Biochemist: The starting design is a 68-residue minibinder against a Pyrenophora protein containing a methylated-DNA-[protein]-cysteine S-methyltransferase DNA binding domain.

Target: MHLSPNFTVYITIMAPGERSEEVWLWYTAVYEAIQEIPHGKVTSYGHIAMLVGKPECPRQVGVCLKNLPSESADGSNGSGTFHSGNVPWQRVINAKGGISPRGPSAAAHQADALRREGVEVRQDAMGLYTVDLGEYGWFPDMLPSEAALVESSDGEDADEAA

Starting design: NEEEWDEDDRFTLYFYLARLIRGDEKAKEEAIKFLRNNEYFRKKYGHLSDEELLERAMKKLAEEEANQ

Predicted structure:
């Protein structure tokens, strides 16, 4: 009877600390917010950060997307996990309407994904992929899911308060 | 100083830790791949086996949290 004591001990001692739980909640909030972006629309890293309550952290939204797990071809992701098949990562671009250059194939891949949604993606003289935010931009003041909760609270229960 | 993790690397490793704690078996392999491609861990710990590399990274993360 024995375990791999060094690794098990470090995982146990590290026990989900406040930092580990904060990071998990942050990733979850970001992915859920991105899931609310309508088909055929785009928003910015900074706007997602604002919607999830940390407007100073647009760079960390980018890290969440960089670390989005790939969809498994064999379906081993399980329901209720976040992956590239259920988080519309392609709908997040920079505040100037550009697709971030994270390597040449990654930018082209995102441009193709947006085009399949009917979003017009142009290239400028320098090869940067751009989207017209006036036509395709999505910048609500709050998440639709949050707006629905406020509306349900105000509209259907108002008779009881009066 | 010379051995500092950047904030994004710590943020990433906390995410792998959170996934491992929740039983996500793919997180182990993904974390090892991240560490093999990370300049700090590749240069300092690249000679270690995959298991030793992951263990060392988690130990460093725990040590940093204990010092807060």
């Amino acid at each position: 009877m024995h375990l791999s004591p060094n690794f098990t001990v470090y995982i146990t001692i590290m026990a989900p600390g406040e930092r580990s739980e904060e990071v998990w909640l942050w990733y979850t909030a970001v992915y859920e917010a991105i899931q609310e972006i309508p088909h055929g629309k785009v928003t910015s890293y900074g706007h997602i950060a604002m919607l999830v309550g940390k407007p100073e952290c647009p760079r960390q939204v980018g890290v969440c997307l960089k670390n989005l797990p790939s969809e498994s071809a064999d379906g081993s992701n399980g329901s209720g996990t976040f992956h590239s098949g259920n988080v519309p990562w392609q709908r997040v671009i920079n505040a100037k309407g550009g697709i971030s250059p994270r390597g040449p194939s990654a930018a082209a891949h995102q441009a193709d994904a947006l085009r399949r949604e009917g979003v017009e993606v142009r290239q400028d003289a320098m090869g940067l992929y751009t989207v017209d935010l006036g036509e395709y931009g999505w910048f609500p003041d709050m998440l639709p899911s949050e707006a629905a909760l406020v509306e349900s609270s105000d509209g259907e229960d108002a008779d009881e308060a009066a | 100083n010379e051995e500092e993790w950047d904030e994004d690397d710590r943020f990433t490793l906390y995410f792998y830790l959170a996934r491992l704690i929740r039983g996500d078996e793919k997180a182990k392999e993904e974390a090892i791949k991240f560490l093999r491609n990370n300049e700090y861990f590749r240069k300092k710990y690249g000679h270690l086996s995959d298991e030793e590399l992951l263990e060392r990274a988690m130990k460093k993360l725990a040590e940093e949290e204990a010092n807060q």

How does it sit?

Structural biologist: Every structure and outcome here is computed, with no experimental check. The binder's first helix supplies most of the interface. Its Phe11 and Phe15 cover a patch including target Val23, Trp24 and Tyr27, its Asp8 forms a salt bridge with target Arg59, and its Thr12 hydrogen-bonds to target Asn67. This design is our first baseline.

Biochemist: With F15T, L54R and K59A in the binder, would the complex be more or less stable?

Structural biologist: Far less stable, as predicted. Binder Phe15 lies against target Trp24, Tyr27 and Asn67, and binder Leu54 against target Phe7, while binder Lys59 is peripheral. The mutant has no reliable pose, plausibly because two hydrophobic contacts turn polar.

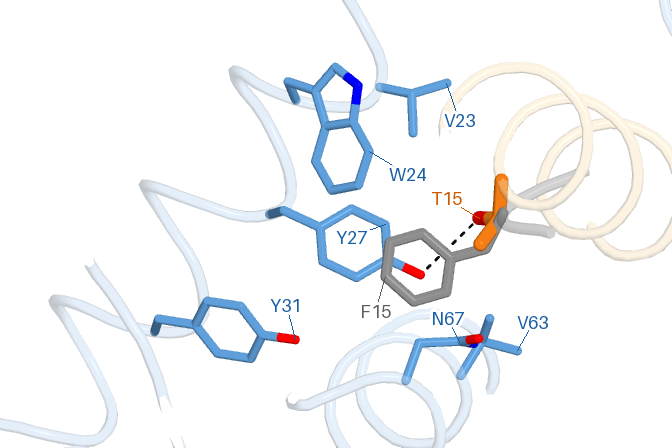
F15T near target Trp24, Tyr27 and Asn67, with the old side chain gray, the new one orange and target residues blue. These views use one predicted model apiece and draw its polar contacts as dashes; the text goes by what most predictions agree on, which may be fewer bonds.

Biochemist: So if I introduce E7R, F15V and A18L, does binding go down?

Structural biologist: Yes, predicted binding drops sharply, and the placement becomes uncertain. Binder Glu7 only grazes the target, but binder Phe15 and Ala18 both meet target Trp24. Shrinking one and enlarging the other may spoil that fit.

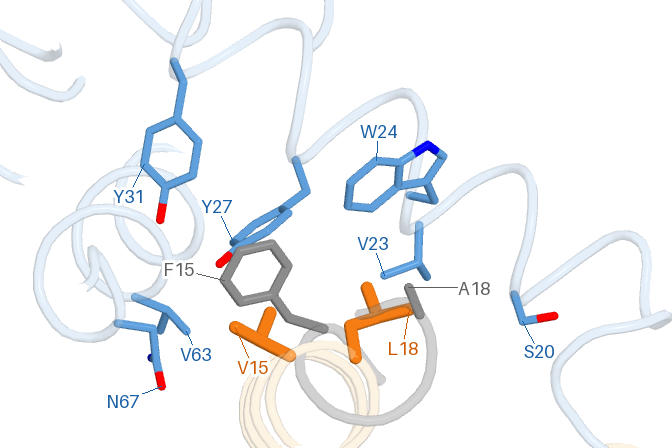
F15V and A18L near target Ser20, Trp24 and Tyr27.

Biochemist: Is the T12V, F15L mutant stronger or weaker than the baseline?

Structural biologist: Much weaker in the prediction, with no dependable pose. Valine lacks the hydroxyl that binder Thr12 offers target Asn67, and leucine lacks phenylalanine's flat face. Either loss could matter.

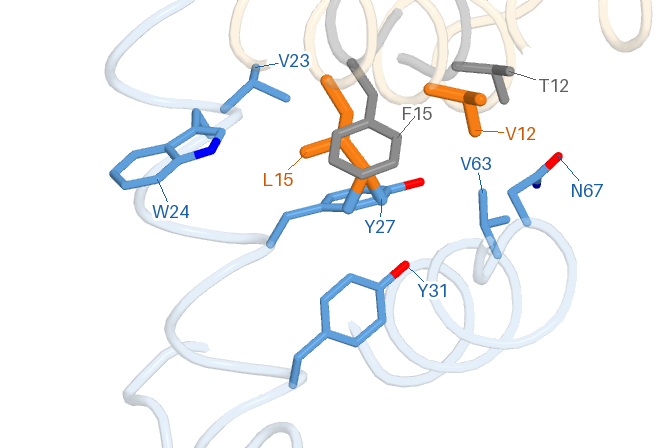
F15L and T12V near target Trp24, Tyr27 and Asn67.

Biochemist: Are R22M, L54P and E55I expected to enhance or reduce affinity?

Structural biologist: Expected to reduce it greatly. Binder Arg22 rests on target Trp24, and binder Leu54 and Glu55 lie by target Phe7. The mutant cannot be placed reliably; proline may disrupt the fourth helix.

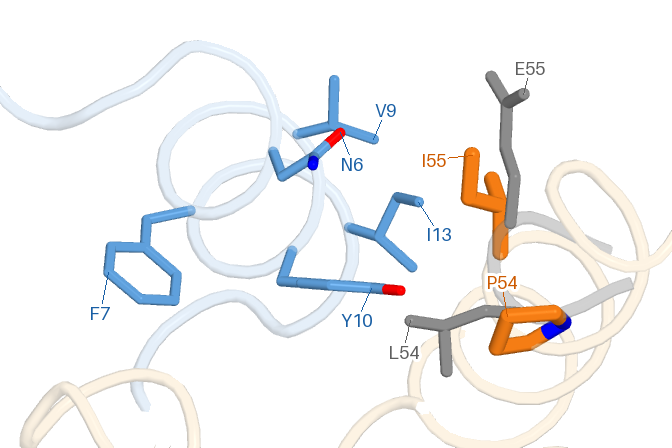
E55I and L54P near target Phe7 and Tyr10.

Biochemist: Do F15I, E55F and Q68M make a better binder?

Structural biologist: No, a far worse one is predicted, without a settled pose. Binder Glu55 and Gln68 hardly reach the target, so suspicion falls on removing the ring beside target Trp24 and Tyr27.

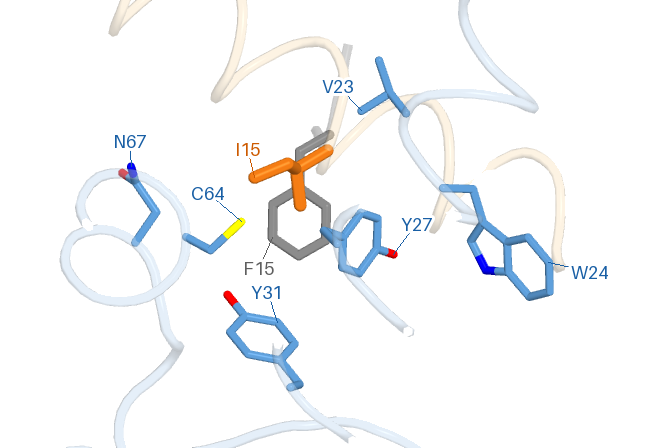
F15I near target Trp24, Tyr27 and Asn67.

Biochemist: Would D8I and E55R make the complex more or less stable?

Structural biologist: Less stable, as modelled. Binder Ile8 still touches target Arg59 and Val63 but cannot form the salt bridge, a likely cost. Binder Arg55 settles against target Tyr10, yet the new packing does not rescue the mutant.

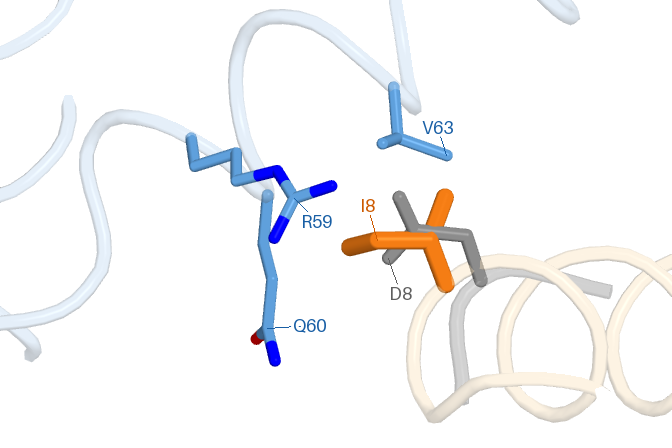
D8I near target Arg59, Gln60 and Val63.

Biochemist: If I introduce D8M, F15M and A62W, does binding go down?

Structural biologist: Yes, computed binding falls steeply, leaving no trustworthy pose. The binder gives up both its charge opposite target Arg59 and its ring against target Trp24. The tryptophan, replacing a marginal contact with target Met14, cannot be judged separately.

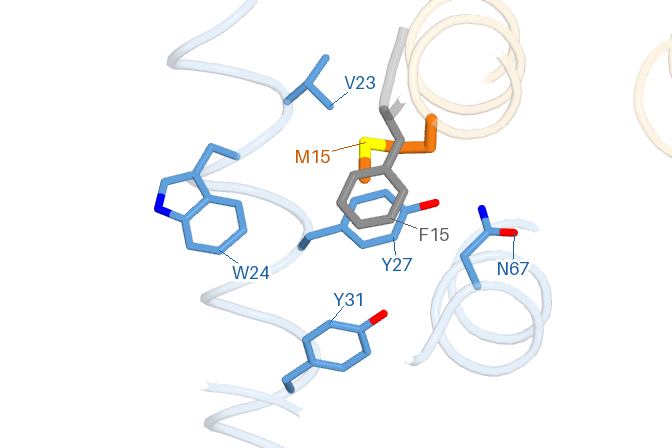
F15M near target Trp24, Tyr27 and Asn67.

Biochemist: Is the E7R, F15I mutant stronger or weaker?

Structural biologist: Predicted to be far weaker, again without a clear placement. Binder Glu7 only brushes target Gln60, so I suspect that branched isoleucine cannot replace the binder's Phe15 ring.

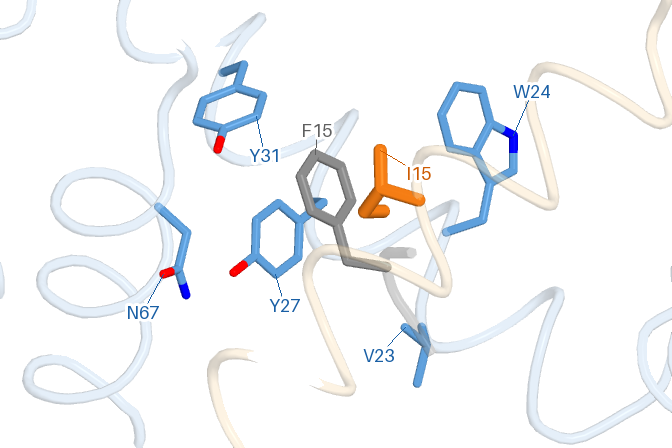
F15I near target Val23, Trp24 and Tyr27.

Biochemist: Should F11L and L17I enhance or reduce affinity?

Structural biologist: They are expected to enhance it, and this becomes the baseline. Binder Leu11 keeps the packing on target Val23 and Gln60, sheds that on Trp26, Val63 and Cys64, and makes a backbone hydrogen bond to target Tyr27. Binder position 17, previously marginal, now presses against target Pro16 and Ser20. The pose shifts, so the pair may seat the helix better.

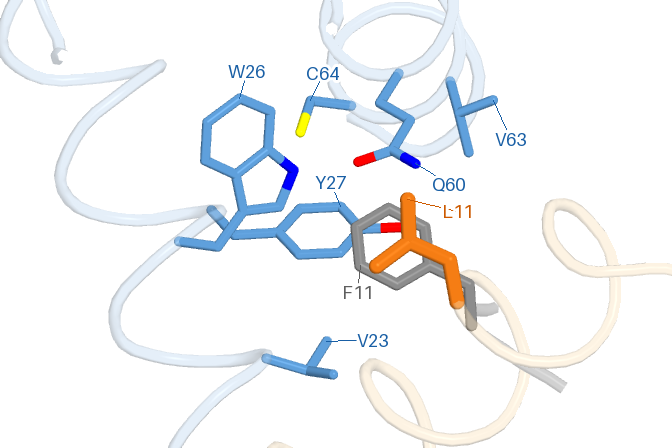
F11L near target Val23, Tyr27 and Gln60.

Biochemist: Do F15Y, I17L and E55K improve the binder?

Structural biologist: No, it is predicted to be worse. Binder Tyr15 keeps target Trp24 and Tyr27 but loses Pro69, binder Leu17 only skims target Pro16, and binder Lys55 lacks glutamate's hydrogen bond to target Tyr10. Any of these could contribute.

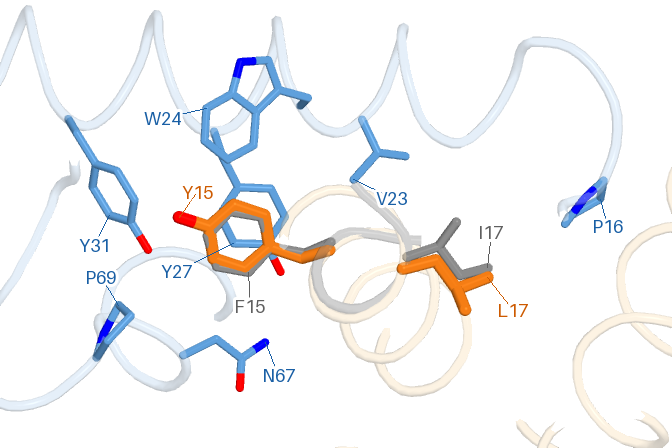
F15Y and I17L near target Pro16, Trp24, Tyr27 and Pro69.

Biochemist: With I17L, K28Q and L61P, is the complex more or less stable?

Structural biologist: Much less stable, by prediction. The pose moves, binder positions 17 and 61 release target Pro16, and binder position 28 leaves target Leu3 and Phe7. Proline may also distort the fourth helix.

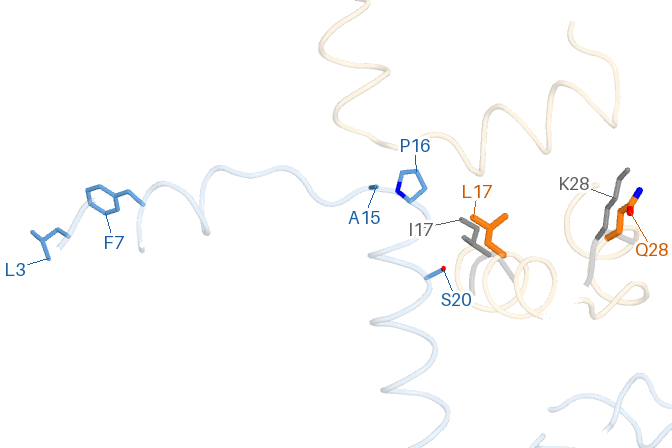
K28Q and I17L near target Leu3, Phe7, Pro16 and Ser20.

Biochemist: If I add K26A, F41A and A62R, does binding go down?

Structural biologist: No, predicted binding goes up, and all three edits join the baseline. Where alanine scarcely reached, binder Arg62 lies against target Pro16 and hydrogen-bonds to the backbone of target Met14. That may outweigh losing binder Lys26's hydrogen bond to target Ser72, though no edit is isolated. Binder position 41 has no lasting contact either way.

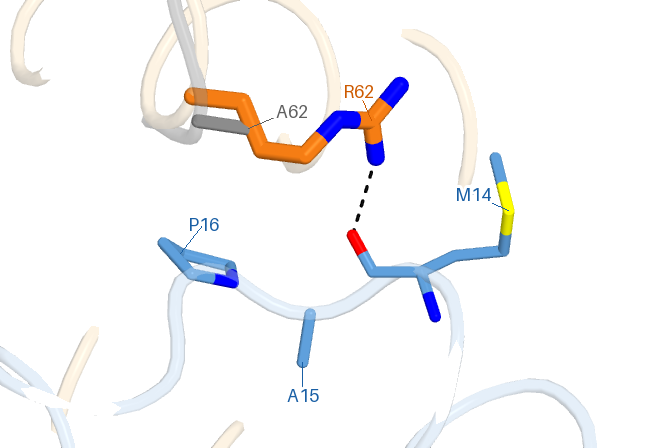
A62R near target Met14, Ala15 and Pro16.

Biochemist: Is the E51D, E65D mutant stronger or weaker?

Structural biologist: About on par in the prediction, so the baseline stays. Binder Asp51 just reaches target Asn6, and binder position 65 trades packing on target Pro16 for a glancing contact with target Arg19. Both edits preserve charge, perhaps explaining the tolerance.

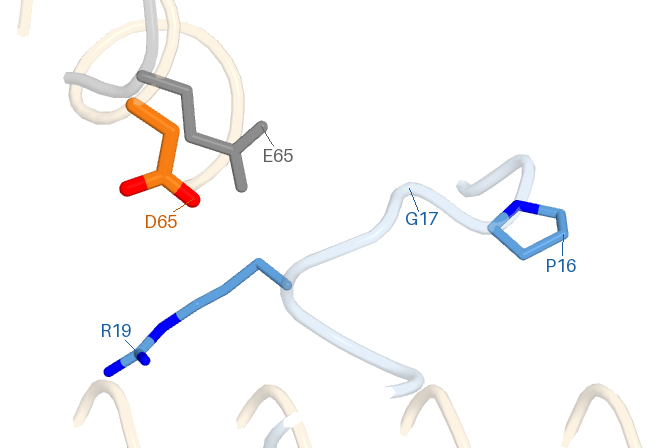
E65D near target Pro16, Gly17 and Arg19.

Biochemist: Are I21E, N37E and M58I expected to enhance or reduce affinity?

Structural biologist: Expected to reduce it severely, with no credible pose. Binder Ile21 and Met58 both cover target Ile11 and Ala15, while binder Asn37 makes no stable contact. A carboxylate probably suits that nonpolar patch poorly, and isoleucine lacks methionine's reach.

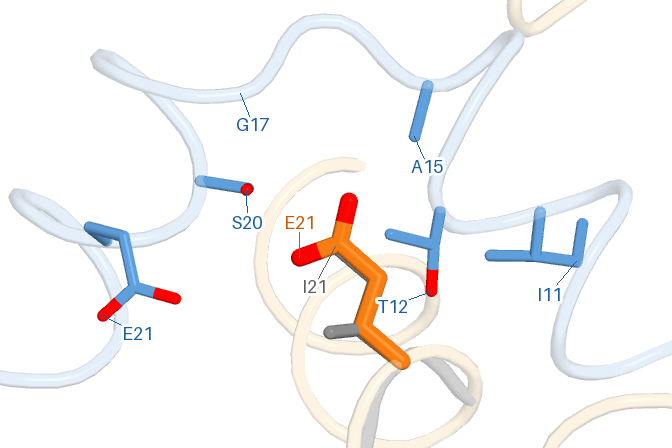
I21E laid onto the baseline pose, near target Ile11 and Ala15.

Biochemist: Do E4R, Y14N and Y40F make a better binder?

Structural biologist: Yes, as predicted, and they carry forward. Binder Asn14 keeps tyrosine's contacts with target Arg19, Ser20 and Val23 but loses Pro16, while binder Glu65 gains packing on target Arg19. Binder positions 4 and 40 have no persistent contact before or after. The contacts do not clearly explain the gain.

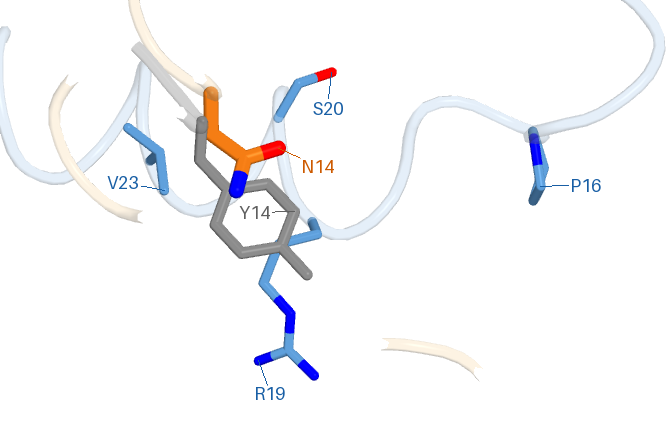
Y14N near target Pro16, Arg19, Ser20 and Val23.

Biochemist: Would D24L and K28L leave the complex more or less stable?

Structural biologist: Far less stable, as computed, with the pose unresolved. Binder Asp24 only grazes target Ser79 and Gly80, and binder Lys28 now holds no steady contact, so the interface offers little explanation. Replacing charges with leucines might disturb the binder itself.

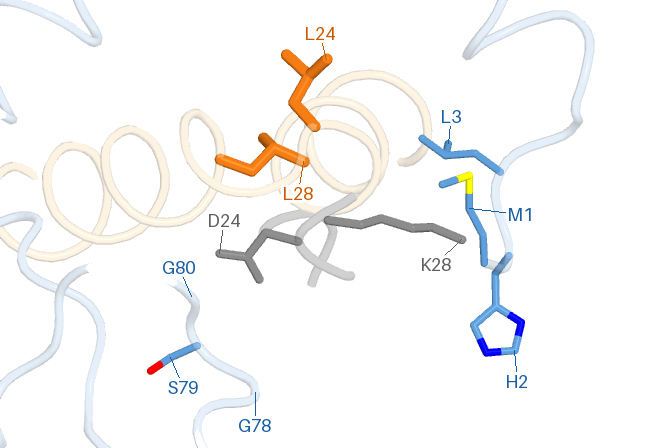
K28L and D24L laid onto the baseline pose, near target Leu3, Ser79 and Gly80.

Biochemist: If I introduce E51D and E65D on this baseline, does binding go down?

Structural biologist: No, predicted binding holds steady, and the baseline stands. Binder Asp65 meets target Arg19 as glutamate does, and binder position 51 loses only a faint touch on target Ser4.

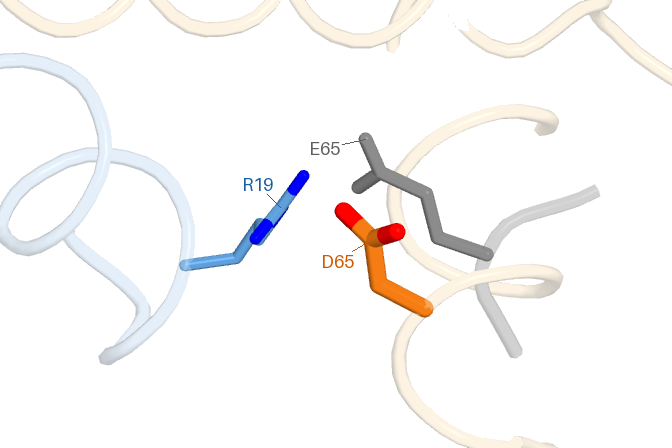
E65D near target Arg19.

Biochemist: Is the E3D, E51D mutant stronger or weaker?

Structural biologist: Neither, by prediction, so it is not kept. Binder position 3 stays off the interface, and the slight contact between binder Glu51 and target Ser4 again seems dispensable.

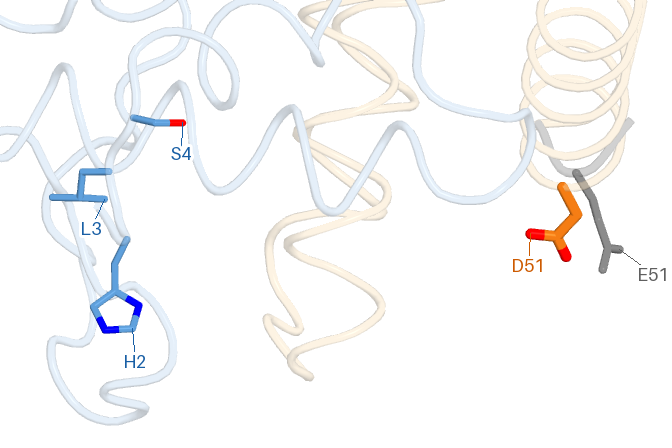
E51D near target His2, Leu3 and Ser4.

Biochemist: Should F15L, R19A and I21D enhance or reduce affinity?

Structural biologist: A large reduction is expected, and no reliable pose emerges. Binder Phe15 and Arg19 both lean on target Pro69, with the ring also covering target Trp24 and Tyr27. Trimming both probably strips that packing, while binder Asp21 adds charge near target Ser20.

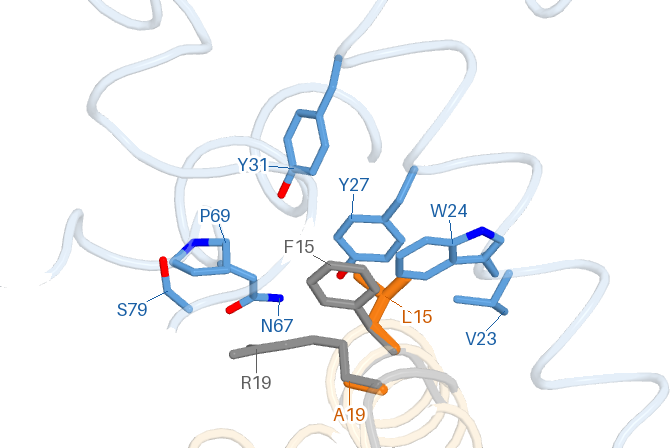
F15L and R19A laid onto the baseline pose, near target Trp24, Tyr27 and Pro69.

Biochemist: Which design comes out best overall?

Structural biologist: The one carrying E4R, F11L, Y14N, L17I, K26A, Y40F, F41A and A62R. It is predicted to bind far better than the start, with a confidently modelled interface.

Final design: NEERWDEDDRLTLNFYIARLIRGDEAAKEEAIKFLRNNEFARKKYGHLSDEELLERAMKKLREEEANQ

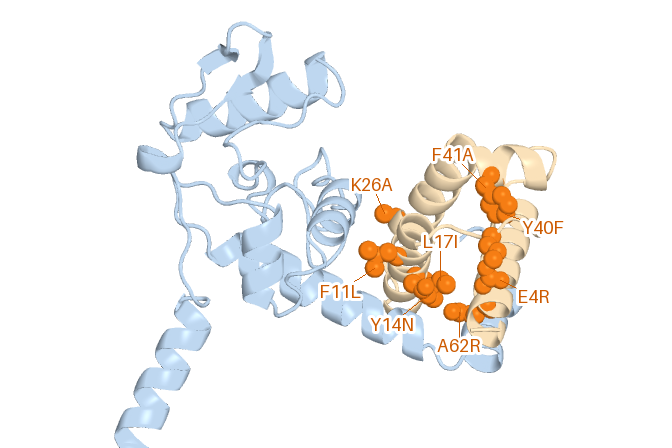
The final complex, with the target pale blue, the binder pale orange and side chains that differ from the start as orange spheres.

Biochemist: What does this target want from a binder?

Structural biologist: The predictions favor a first helix with Phe15 against target Trp24, Tyr27 and Pro69. Every mutant replacing it fares worse, though always alongside other edits, and only the tyrosine mutant keeps a clear pose. Around it, they favor moderately sized side chains: binder Leu11 and Asn14 by target Val23, and binder Ile17, along with small Ala18, by target Ser20.

Polar partners flank that core: binder Asp8 with target Arg59, binder Thr12 with target Asn67, and binder Arg22 with target Glu21. Binder Arg19 adds packing on target Pro69, and either acidic residue serves at binder positions 51 and 65. The predictions disfavor mutants that remove the binder's Phe15 ring or Asp8 charge, put an acid at position 21, place leucines at both 24 and 28, or introduce proline into the fourth helix.